# A nanobody against a PadR family regulator

The target was a PadR family transcriptional regulator from Haloarculaceae, possibly a single domain of the protein.

Target sequence: MGPSDDDDVPRINTELQILKFMSDYDIPLQPRQIFGGMIVKEDVTFSYGTLQNKLSDLVEAGDLDRVKIDRDGSVDVMDDNEGGRANYLITERGKERIEREYP

Starting nanobody, numbered sequentially along the chain: EVQLQASGGGLVQPGGSLRLSCAASGIIVEEYTVSWYRQAPGKQREVVATINHAGIIFYQDSVEGRFTISRDMAKNTVYLQMNSLKPEDTAVYFCNARPRGSYDLNYWGQGTQVTVSS

Structure prediction before any mutation:
């Protein structure tokens, strides 16, 4: 358990790092935009594939929604089987998680 | 009533510059998250640059270093300075304002066309 790991409690896990990034901007973002922004702003040690898996986990937990921006600008939740590039947007639940868990 | 008036689009050659303006009424731009989005033919509308209520700025990686978002509080206006334009920047650009904490409430301006062609 070193300070770089975790320790334990203090370690910011990847899921929480991603959720914090999303909370700071509170806008719909595509995975490449999230990854690129986090690489510029943070010391990212995970892969793009890990990012995509964590985004899926965050949606399943209710902390993010998968959304699309329709032609008229409406932001709507995507159906599970809907194709196309998804954006992700933090929910109120995700914002509350950050307030309680982010050091 | 909230209104966003986007302007400043046009036709320019690759390497050129344009400045887009989003003049707002009915809101104070500093209290909102204000974003520029763009939509190219056949593509989904995507965020290009954002400045949130705390003044924190995001740029899409394809425009970082070339585009600059800024606010002029006296004019209640948000700008997008676009330098080193490339053909792939061709799109209709829209400004958007979202209140803090609102998922569903979005205000959009009319689009302004930017065309980068040699």
């Amino acid at each position: 358990m070193g300070p770089s790991d975790d320790d334990d409690v203090p370690r910011i896990n990847t899921e929480l790092q991603i959720l914090k990034f999303m909370s700071d901007y509170d806008i719909p973002l595509q995975p490449r935009q999230i990854f690129g922004g986090m690489i510029v702003k943070e010391d990212v040690t995970f892969s793009y594939g890990t990012l995509q898996n964590k985004l899926s986990d965050l949606v399943e937990a209710g902390d993010l929604d998968r959304v699309k921006i329709d032609r008229d600008g409406s932001v709507d939740v995507m159906d599970d089987n809907e194709g196309g590039r998804a954006n992700y947007l933090i929910t109120e639940r995700g914002k509350e998680r950050i307030e309680r868990e982010y050091p | 009533e909230v209104q966003l008036q986007a302007s400043g689009g046009g036709l320019v050659q690759p390497g050129g510059s344009l400045r887009l303006s989003c003049a707002a009424s009915g809101i104070i731009v500093e209290e909102y998250t204000v974003s520029w989005y763009r939509q190219a033919p056949g593509k989904q509308r995507e965020v290009v640059a954002t400045i949130n209520h705390a003044g924190i700025i995001f740029y899409q990686d394809s425009v970082e270093g070339r585009f600059t978002i800024s606010r002029d509080m006296a004019k209640n206006t948000v700008y997008l300075q676009m330098n080193s334009l490339k053909p792939e920047d061709t799109a209709v650009y829209f400004c958007n304002a979202r209140p803090r904490g609102s998922y569903d409430l979005n205000y959009w301006g009319q689009g302004t066309q930017v065309t980068v062609s040699s």

All structures and outcomes described here were computed by a structure prediction model, and none has been tested experimentally.

## CDR2 near target K41 and CDR3 near target V75

The first variant carried I57D in the binder's CDR2, where the isoleucine only grazed target Y25. It was level by the score with the starting design, which remained the reference (the best design so far). The aspartate formed a salt bridge with target K41, and its backbone hydrogen-bonded to Y25 and K41. Elsewhere, binder T50 gained packing against target Y25, while binder Q44 lost its hydrogen bond to the backbone of target R85. These gains and losses may have cancelled.

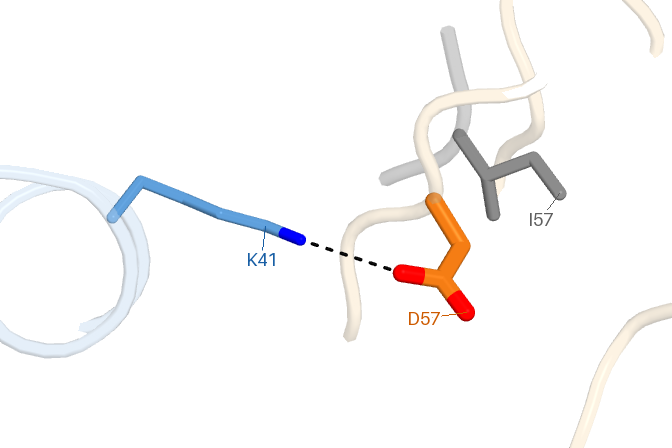
The I57D edit beside target K41, with the old side chain in gray, the new one in orange and the target in blue. In every panel, a dashed line is a polar contact in that particular model; the text counts only contacts that most of the models share.

The edit N106F replaced a CDR3 asparagine that made only slight contact with target V75. This variant came out far ahead in the prediction and became the reference. The phenylalanine packed against target P28 and V75, and binder Y37 gained a hydrogen bond to the P28 backbone. Binder V47 also moved its packing from target I27 to Q33. Proline and valine offer nonpolar surfaces, so the gain probably came from covering them with a ring that the small, polar asparagine lacked.

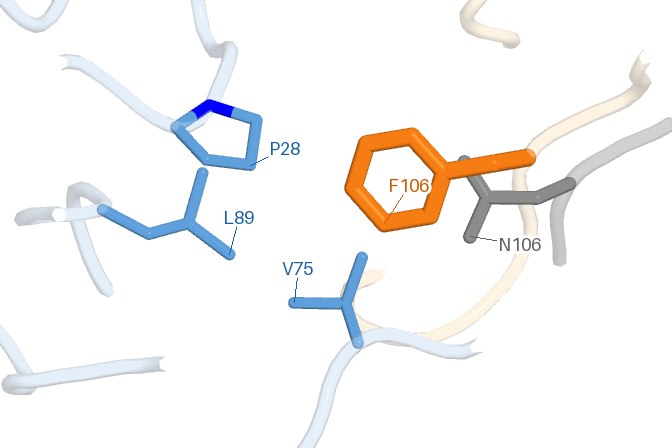
The N106F edit with target P28, V75 and L89.

I57D was then tried in the design containing F106, where binder I57 lay in light contact with target Y25 and K41. The prediction was again essentially unchanged, and the edit was not kept. The salt bridge with K41 reappeared, but binder Y37 lost its bond to the target P28 backbone. A salt bridge can add little when both charges are already well satisfied by water, which may have been the case here.

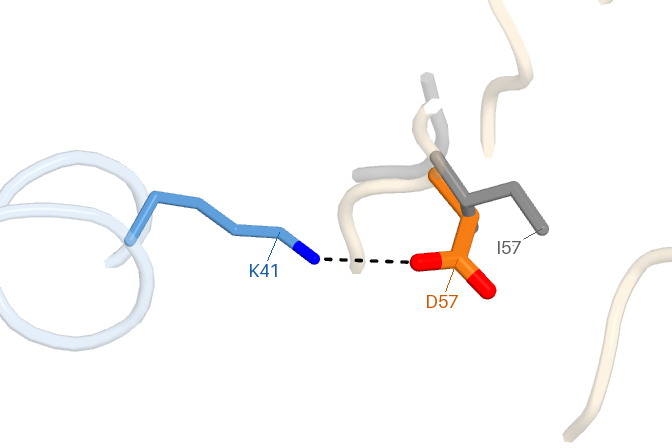
The I57D edit and target K41 in the design containing F106.

With F106Q, a glutamine took the place of the binder ring that lay on target P28 and V75. The variant was far inferior by the score. Q106 merely brushed target G73 and V75, binder Y37 lost its hydrogen bond to P28, and binder R98 lost its salt bridge with target D26. A flexible side chain ending in an amide was apparently a poor cover for this nonpolar patch.

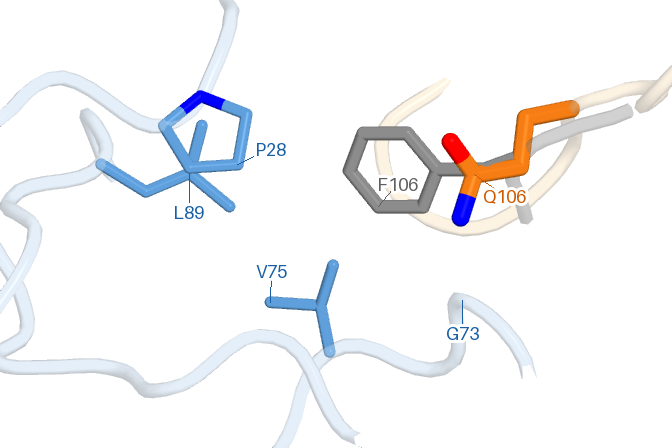
The F106Q edit with target P28, G73, V75 and L89.

## CDR3 and CDR1 along the target's strands and I27 loop

Binder Y103, in CDR3, hydrogen-bonded to target D65 and packed against L89 and T91. The edit Y103L was predicted to impair binding and was set aside. The leucine made none of the tyrosine's contacts and rested against target E92 instead. Placing a branched, nonpolar side chain against a charged glutamate may have been unfavorable, since it could displace water without offering a polar partner.

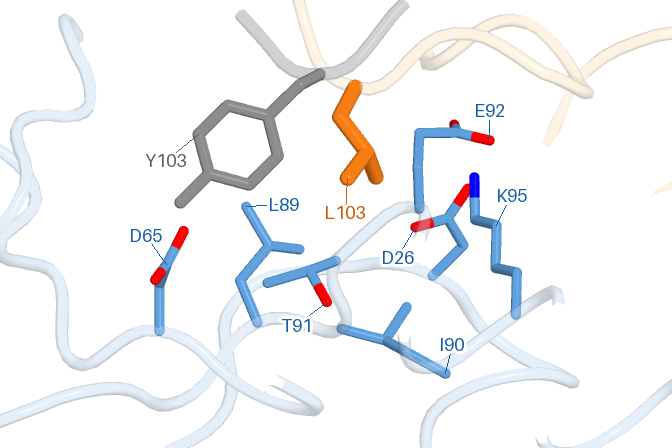
The Y103L edit among target residues including D65, L89, T91 and E92.

The next variant, F106D, put an aspartate where the binder's phenylalanine met target P28 and V75. It fell far behind the reference in the prediction. The model could not place it on the target with confidence, so no new contacts could be assigned. A carboxylate is costly to bury against nonpolar residues, which was a plausible cause.

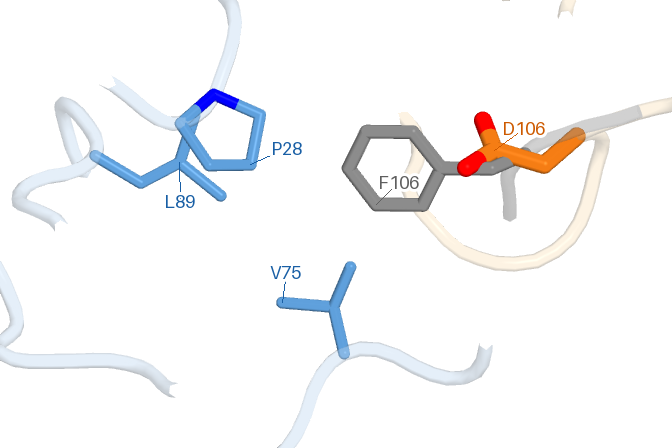
The F106D edit with target P28, V75 and L89.

In CDR1, S35N enlarged a binder serine that was just within reach of target I27. The edit was predicted to impair binding severely, and no reliable arrangement of the complex emerged. The serine's faint contact did not explain so large an effect. One possibility was that the site had room only for a very small side chain.

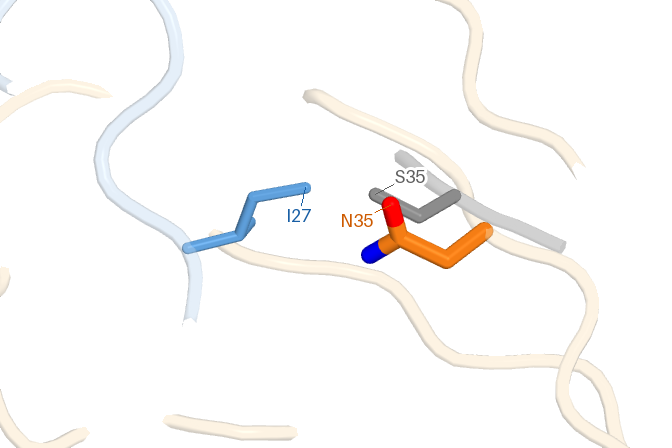
The S35N edit beside target I27.

Binder N96, at the base of CDR3, had no consistent contact with the target. The variant N96F was superior by the score and became the reference, which now held both F96 and F106. The new ring packed against target I27, and a hydrogen bond appeared between binder E46 and target Q33. The phenylalanine probably filled unused space and gave the isoleucine a nonpolar partner.

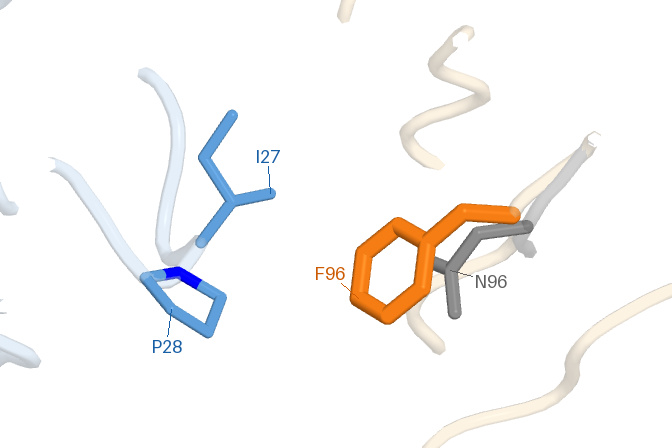
The N96F edit with target I27 and P28.

## The CDR2 aromatic site and CDR3 around target D26 and V75

Binder F58, in CDR2, lay against target F21, Y25, L29, Q33 and G37, a largely helical and partly aromatic surface. Changing it to leucine, F58L, left the variant behind in the prediction. L58 still reached F21, Y25 and L29, but not Q33 or G37, and the bond between binder E46 and target Q33 disappeared. Leucine preserved the nonpolar character, so the smaller size or the loss of the flat ring was the likely cost.

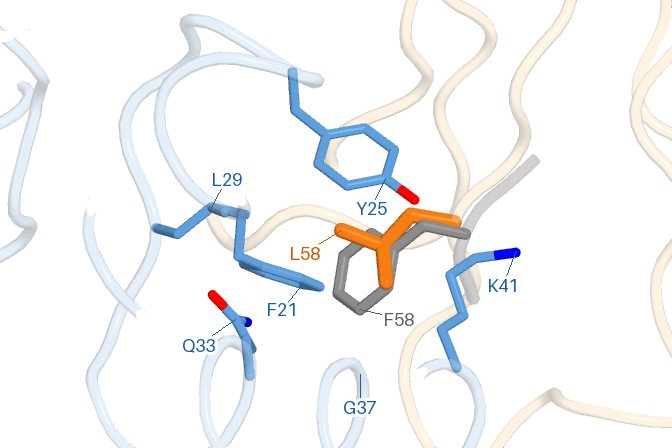
The F58L edit with target F21, Y25, L29, Q33, G37 and K41.

F106D was tested next alongside F96. In this reference, binder F106 packed against target V75 and L89. By the score the variant was greatly inferior, and once more the model found no dependable pose. The added ring at position 96 evidently could not compensate for a charge at this nonpolar site.

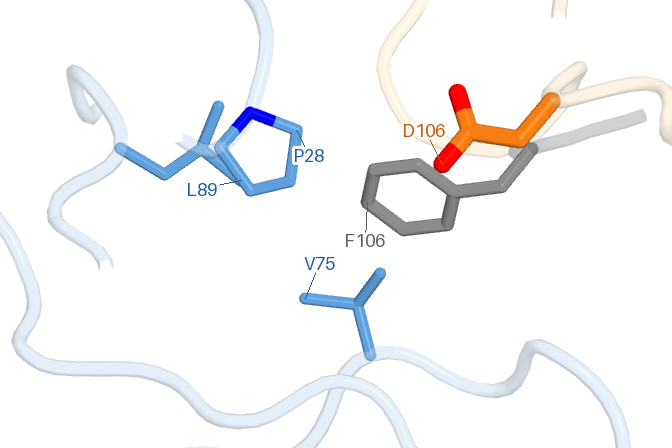
The F106D edit with target P28, V75 and L89 in the design containing F96.

Binder R98, in CDR3, formed a salt bridge with target D26, hydrogen-bonded to its backbone and packed against D26 and I27. It also sat close to the like charge of target K95. The edit R98F was predicted to impair binding greatly, and the placement of the binder became uncertain. Phenylalanine could supply neither the charge nor the hydrogen bond, and those losses probably outweighed any relief from repulsion by K95.

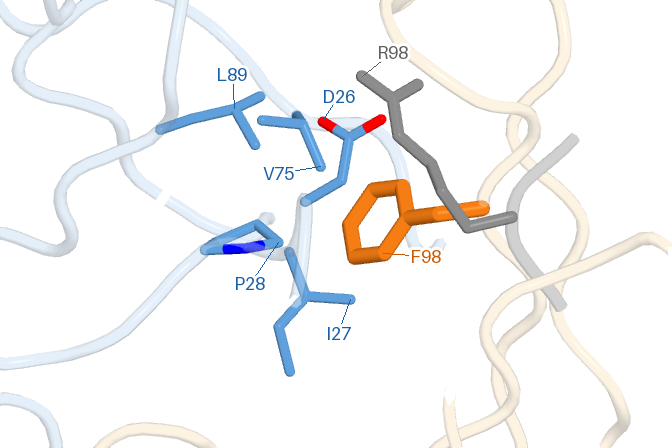
The R98F edit with target D26, I27, P28, V75 and L89.

F58W introduced a larger ring system where the binder's phenylalanine touched target F21, Y25, L29, Q33 and G37. The variant came out far behind in the prediction. Tryptophan contacted all the same residues, so its contacts alone did not account for the result. Elsewhere, binder E46 lost its bond to target Q33, binder D61 left target G36, and binder R98 no longer packed on target I27. The extra bulk may have nudged the binder out of position. Together with the leucine result, this suggested a site closely fitted to phenylalanine.

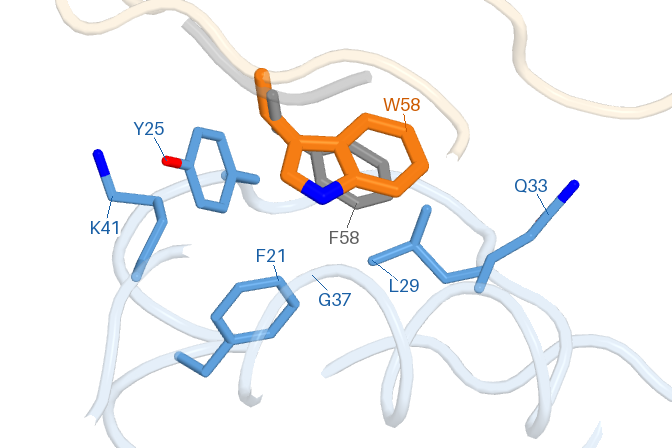
The F58W edit with target F21, Y25, L29, Q33, G37 and K41.

## CDR3 between target D26 and E92

The edit Y103I removed the binder tyrosine that bonded to target D65 and lay on L89 and T91. It was inferior to the reference by the score. Like leucine before it, the isoleucine gave up those contacts and settled against target E92. Fresh packing of binder T33 on target I27 and binder F96 on target P28 did not make up the difference. The shared behavior again pointed to a mismatch between a branched hydrocarbon and the glutamate.

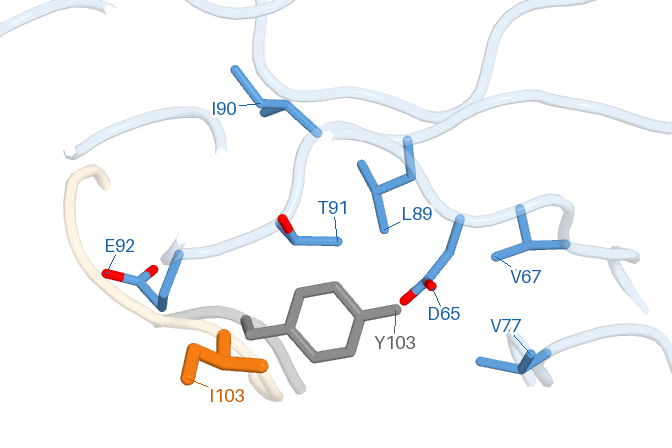
The Y103I edit among target residues including D65, L89, T91 and E92.

R98K kept the positive charge of the binder arginine that engaged both the side chain and backbone of target D26 and leaned on I27. This edit was predicted to impair binding, though less drastically than R98F. The lysine retained the salt bridge and the packing on D26, and it remained near target K95, but it lost the backbone hydrogen bond and the I27 contact. Charge thus seemed to be only part of the requirement, with arginine's broad guanidinium group providing bonding and packing that lysine did not.

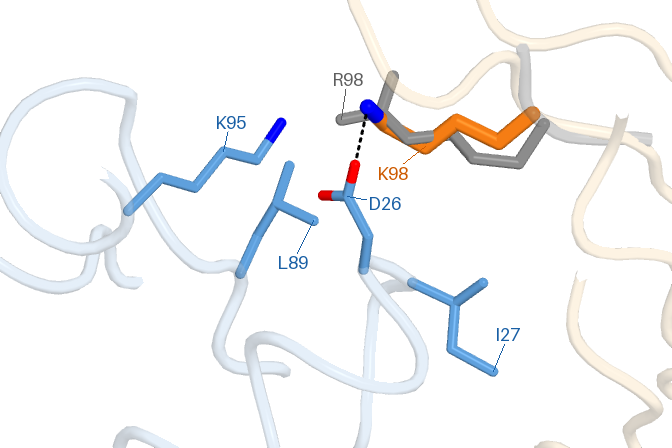
The R98K edit with target D26, I27, L89 and K95.

F106Q was revisited in the design containing F96, replacing the binder ring that covered target V75 and L89. The prediction put it far behind. The glutamine packed against V75 but not L89, and although binder R98 picked up contact with L89, the bond between binder E46 and target Q33 was lost. Asparagine, glutamine and aspartate had all done much worse than phenylalanine here, which supported a need for a large nonpolar group.

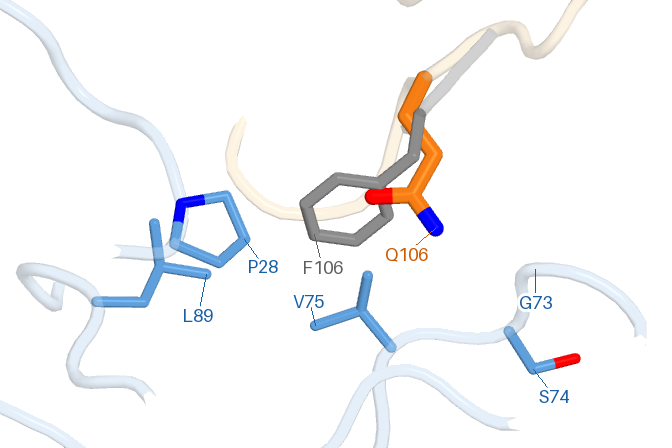
The F106Q edit with target P28, G73, S74, V75 and L89.

F96Y added a single hydroxyl to the binder ring that packed against target I27. The variant proved far inferior by the score, and the model gave no trustworthy complex from which to read contacts. The smaller polar asparagine had been tolerated here, so polarity alone was an unlikely explanation. More plausibly, the ring already filled the space, leaving the hydroxyl to clash or be buried without a partner.

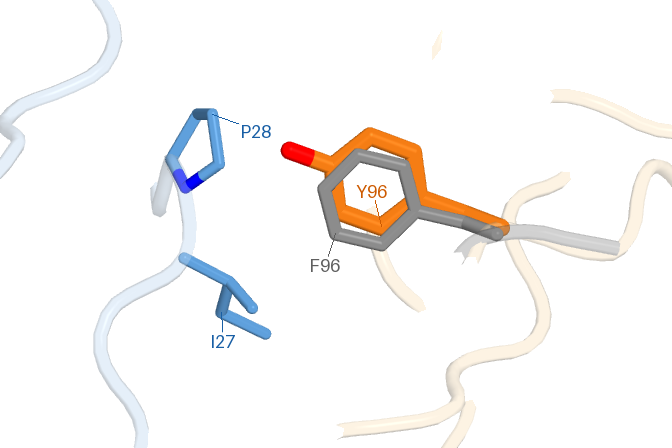
The F96Y edit with target I27 and P28.

The edit Y103S exchanged the binder tyrosine, with its bond to target D65 and its packing on L89 and T91, for a small polar residue. It came out about even in the prediction, and the reference kept Y103. The serine scarcely reached target E92, while the backbone of binder G101 gained a hydrogen bond to target K95. The tyrosine's contacts could therefore be given up at little net cost. The penalties for leucine and isoleucine probably arose from what they introduced beside E92, although the new backbone bond may also have helped the serine variant.

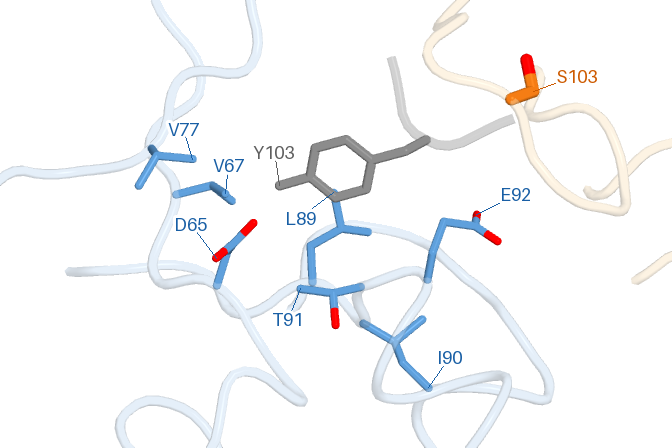
The Y103S edit among target residues including D65, L89, T91 and E92.

## CDR2 and CDR1 facing target D24 to I27

Binder I56, in CDR2, had only marginal contact with target Y25. The edit I56M was predicted to improve binding and joined F96 and F106 in the reference. The methionine packed against both target D24 and Y25. Its longer, unbranched side chain probably reached across this helical surface more easily than isoleucine could. The bond between binder E46 and target Q33 was lost here too, suggesting that it was not essential.

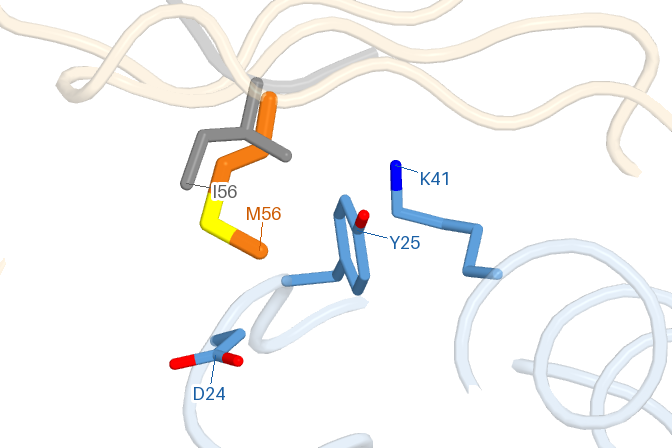
The I56M edit with target D24, Y25 and K41.

S35W placed a tryptophan at the CDR1 position where the binder's serine lightly touched target I27. This variant was predicted to impair binding heavily and yielded no confident model of the complex. As with asparagine, crowding was the most plausible reason, whether against the target or among the binder's own side chains.

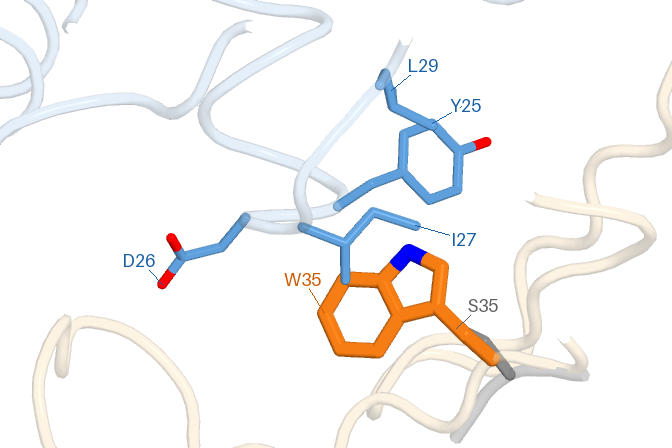
The S35W variant laid onto the earlier design's pose, with target Y25, D26, I27 and L29.

## The assembled interface

The best design overall carried I56M + N96F + N106F. It came out far ahead of the starting nanobody in the prediction, and its interface was modelled with confidence.

Final sequence: EVQLQASGGGLVQPGGSLRLSCAASGIIVEEYTVSWYRQAPGKQREVVATINHAGMIFYQDSVEGRFTISRDMAKNTVYLQMNSLKPEDTAVYFCFARPRGSYDLFYWGQGTQVTVSS

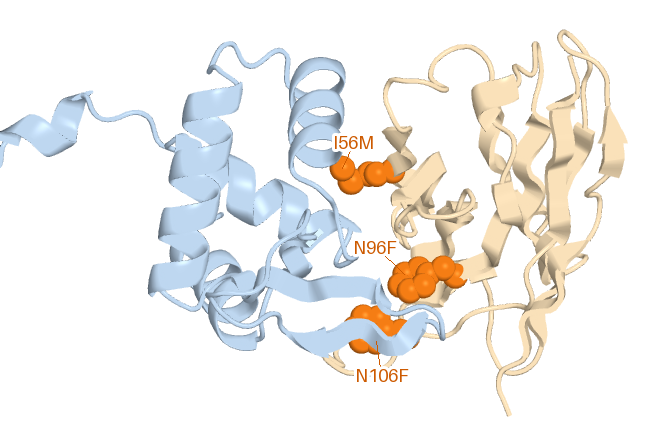
The final complex, with the target in pale blue, the binder in pale orange and the side chains that differ from the start as orange spheres.

## What this target wants from a binder

The predictions favored nonpolar side chains of well-matched size. The largest gain came from phenylalanine at binder position 106, which covered target V75 and L89 in the final design. Phenylalanine was also preferred at binder 96, against target I27, and at binder 58, against target F21, Y25 and L29. Methionine suited binder 56, where it reached target D24 and Y25. Among the polar contacts tested, the strongest preference was for arginine at binder 98, engaging both the charge and the backbone of target D26.

Several unedited binder residues supported these contacts in the model. Framework residues Y37, R45 and W108 packed on target I69, and together with Q44 they hydrogen-bonded to the target backbone, as did N52 in CDR2. Their side-chain preferences were not tested.

The predictions argued against polar or acidic residues at binder 106, tyrosine at 96, leucine or tryptophan at 58, lysine or phenylalanine at 98, and enlarging the serine at 35. Binder 103 accepted tyrosine or serine but fared worse with branched nonpolar residues, and a salt bridge from binder 57 to target K41 brought no net gain. Overall, the predictions favored covering the target's nonpolar patches without overfilling them, while preserving the arginine at target D26.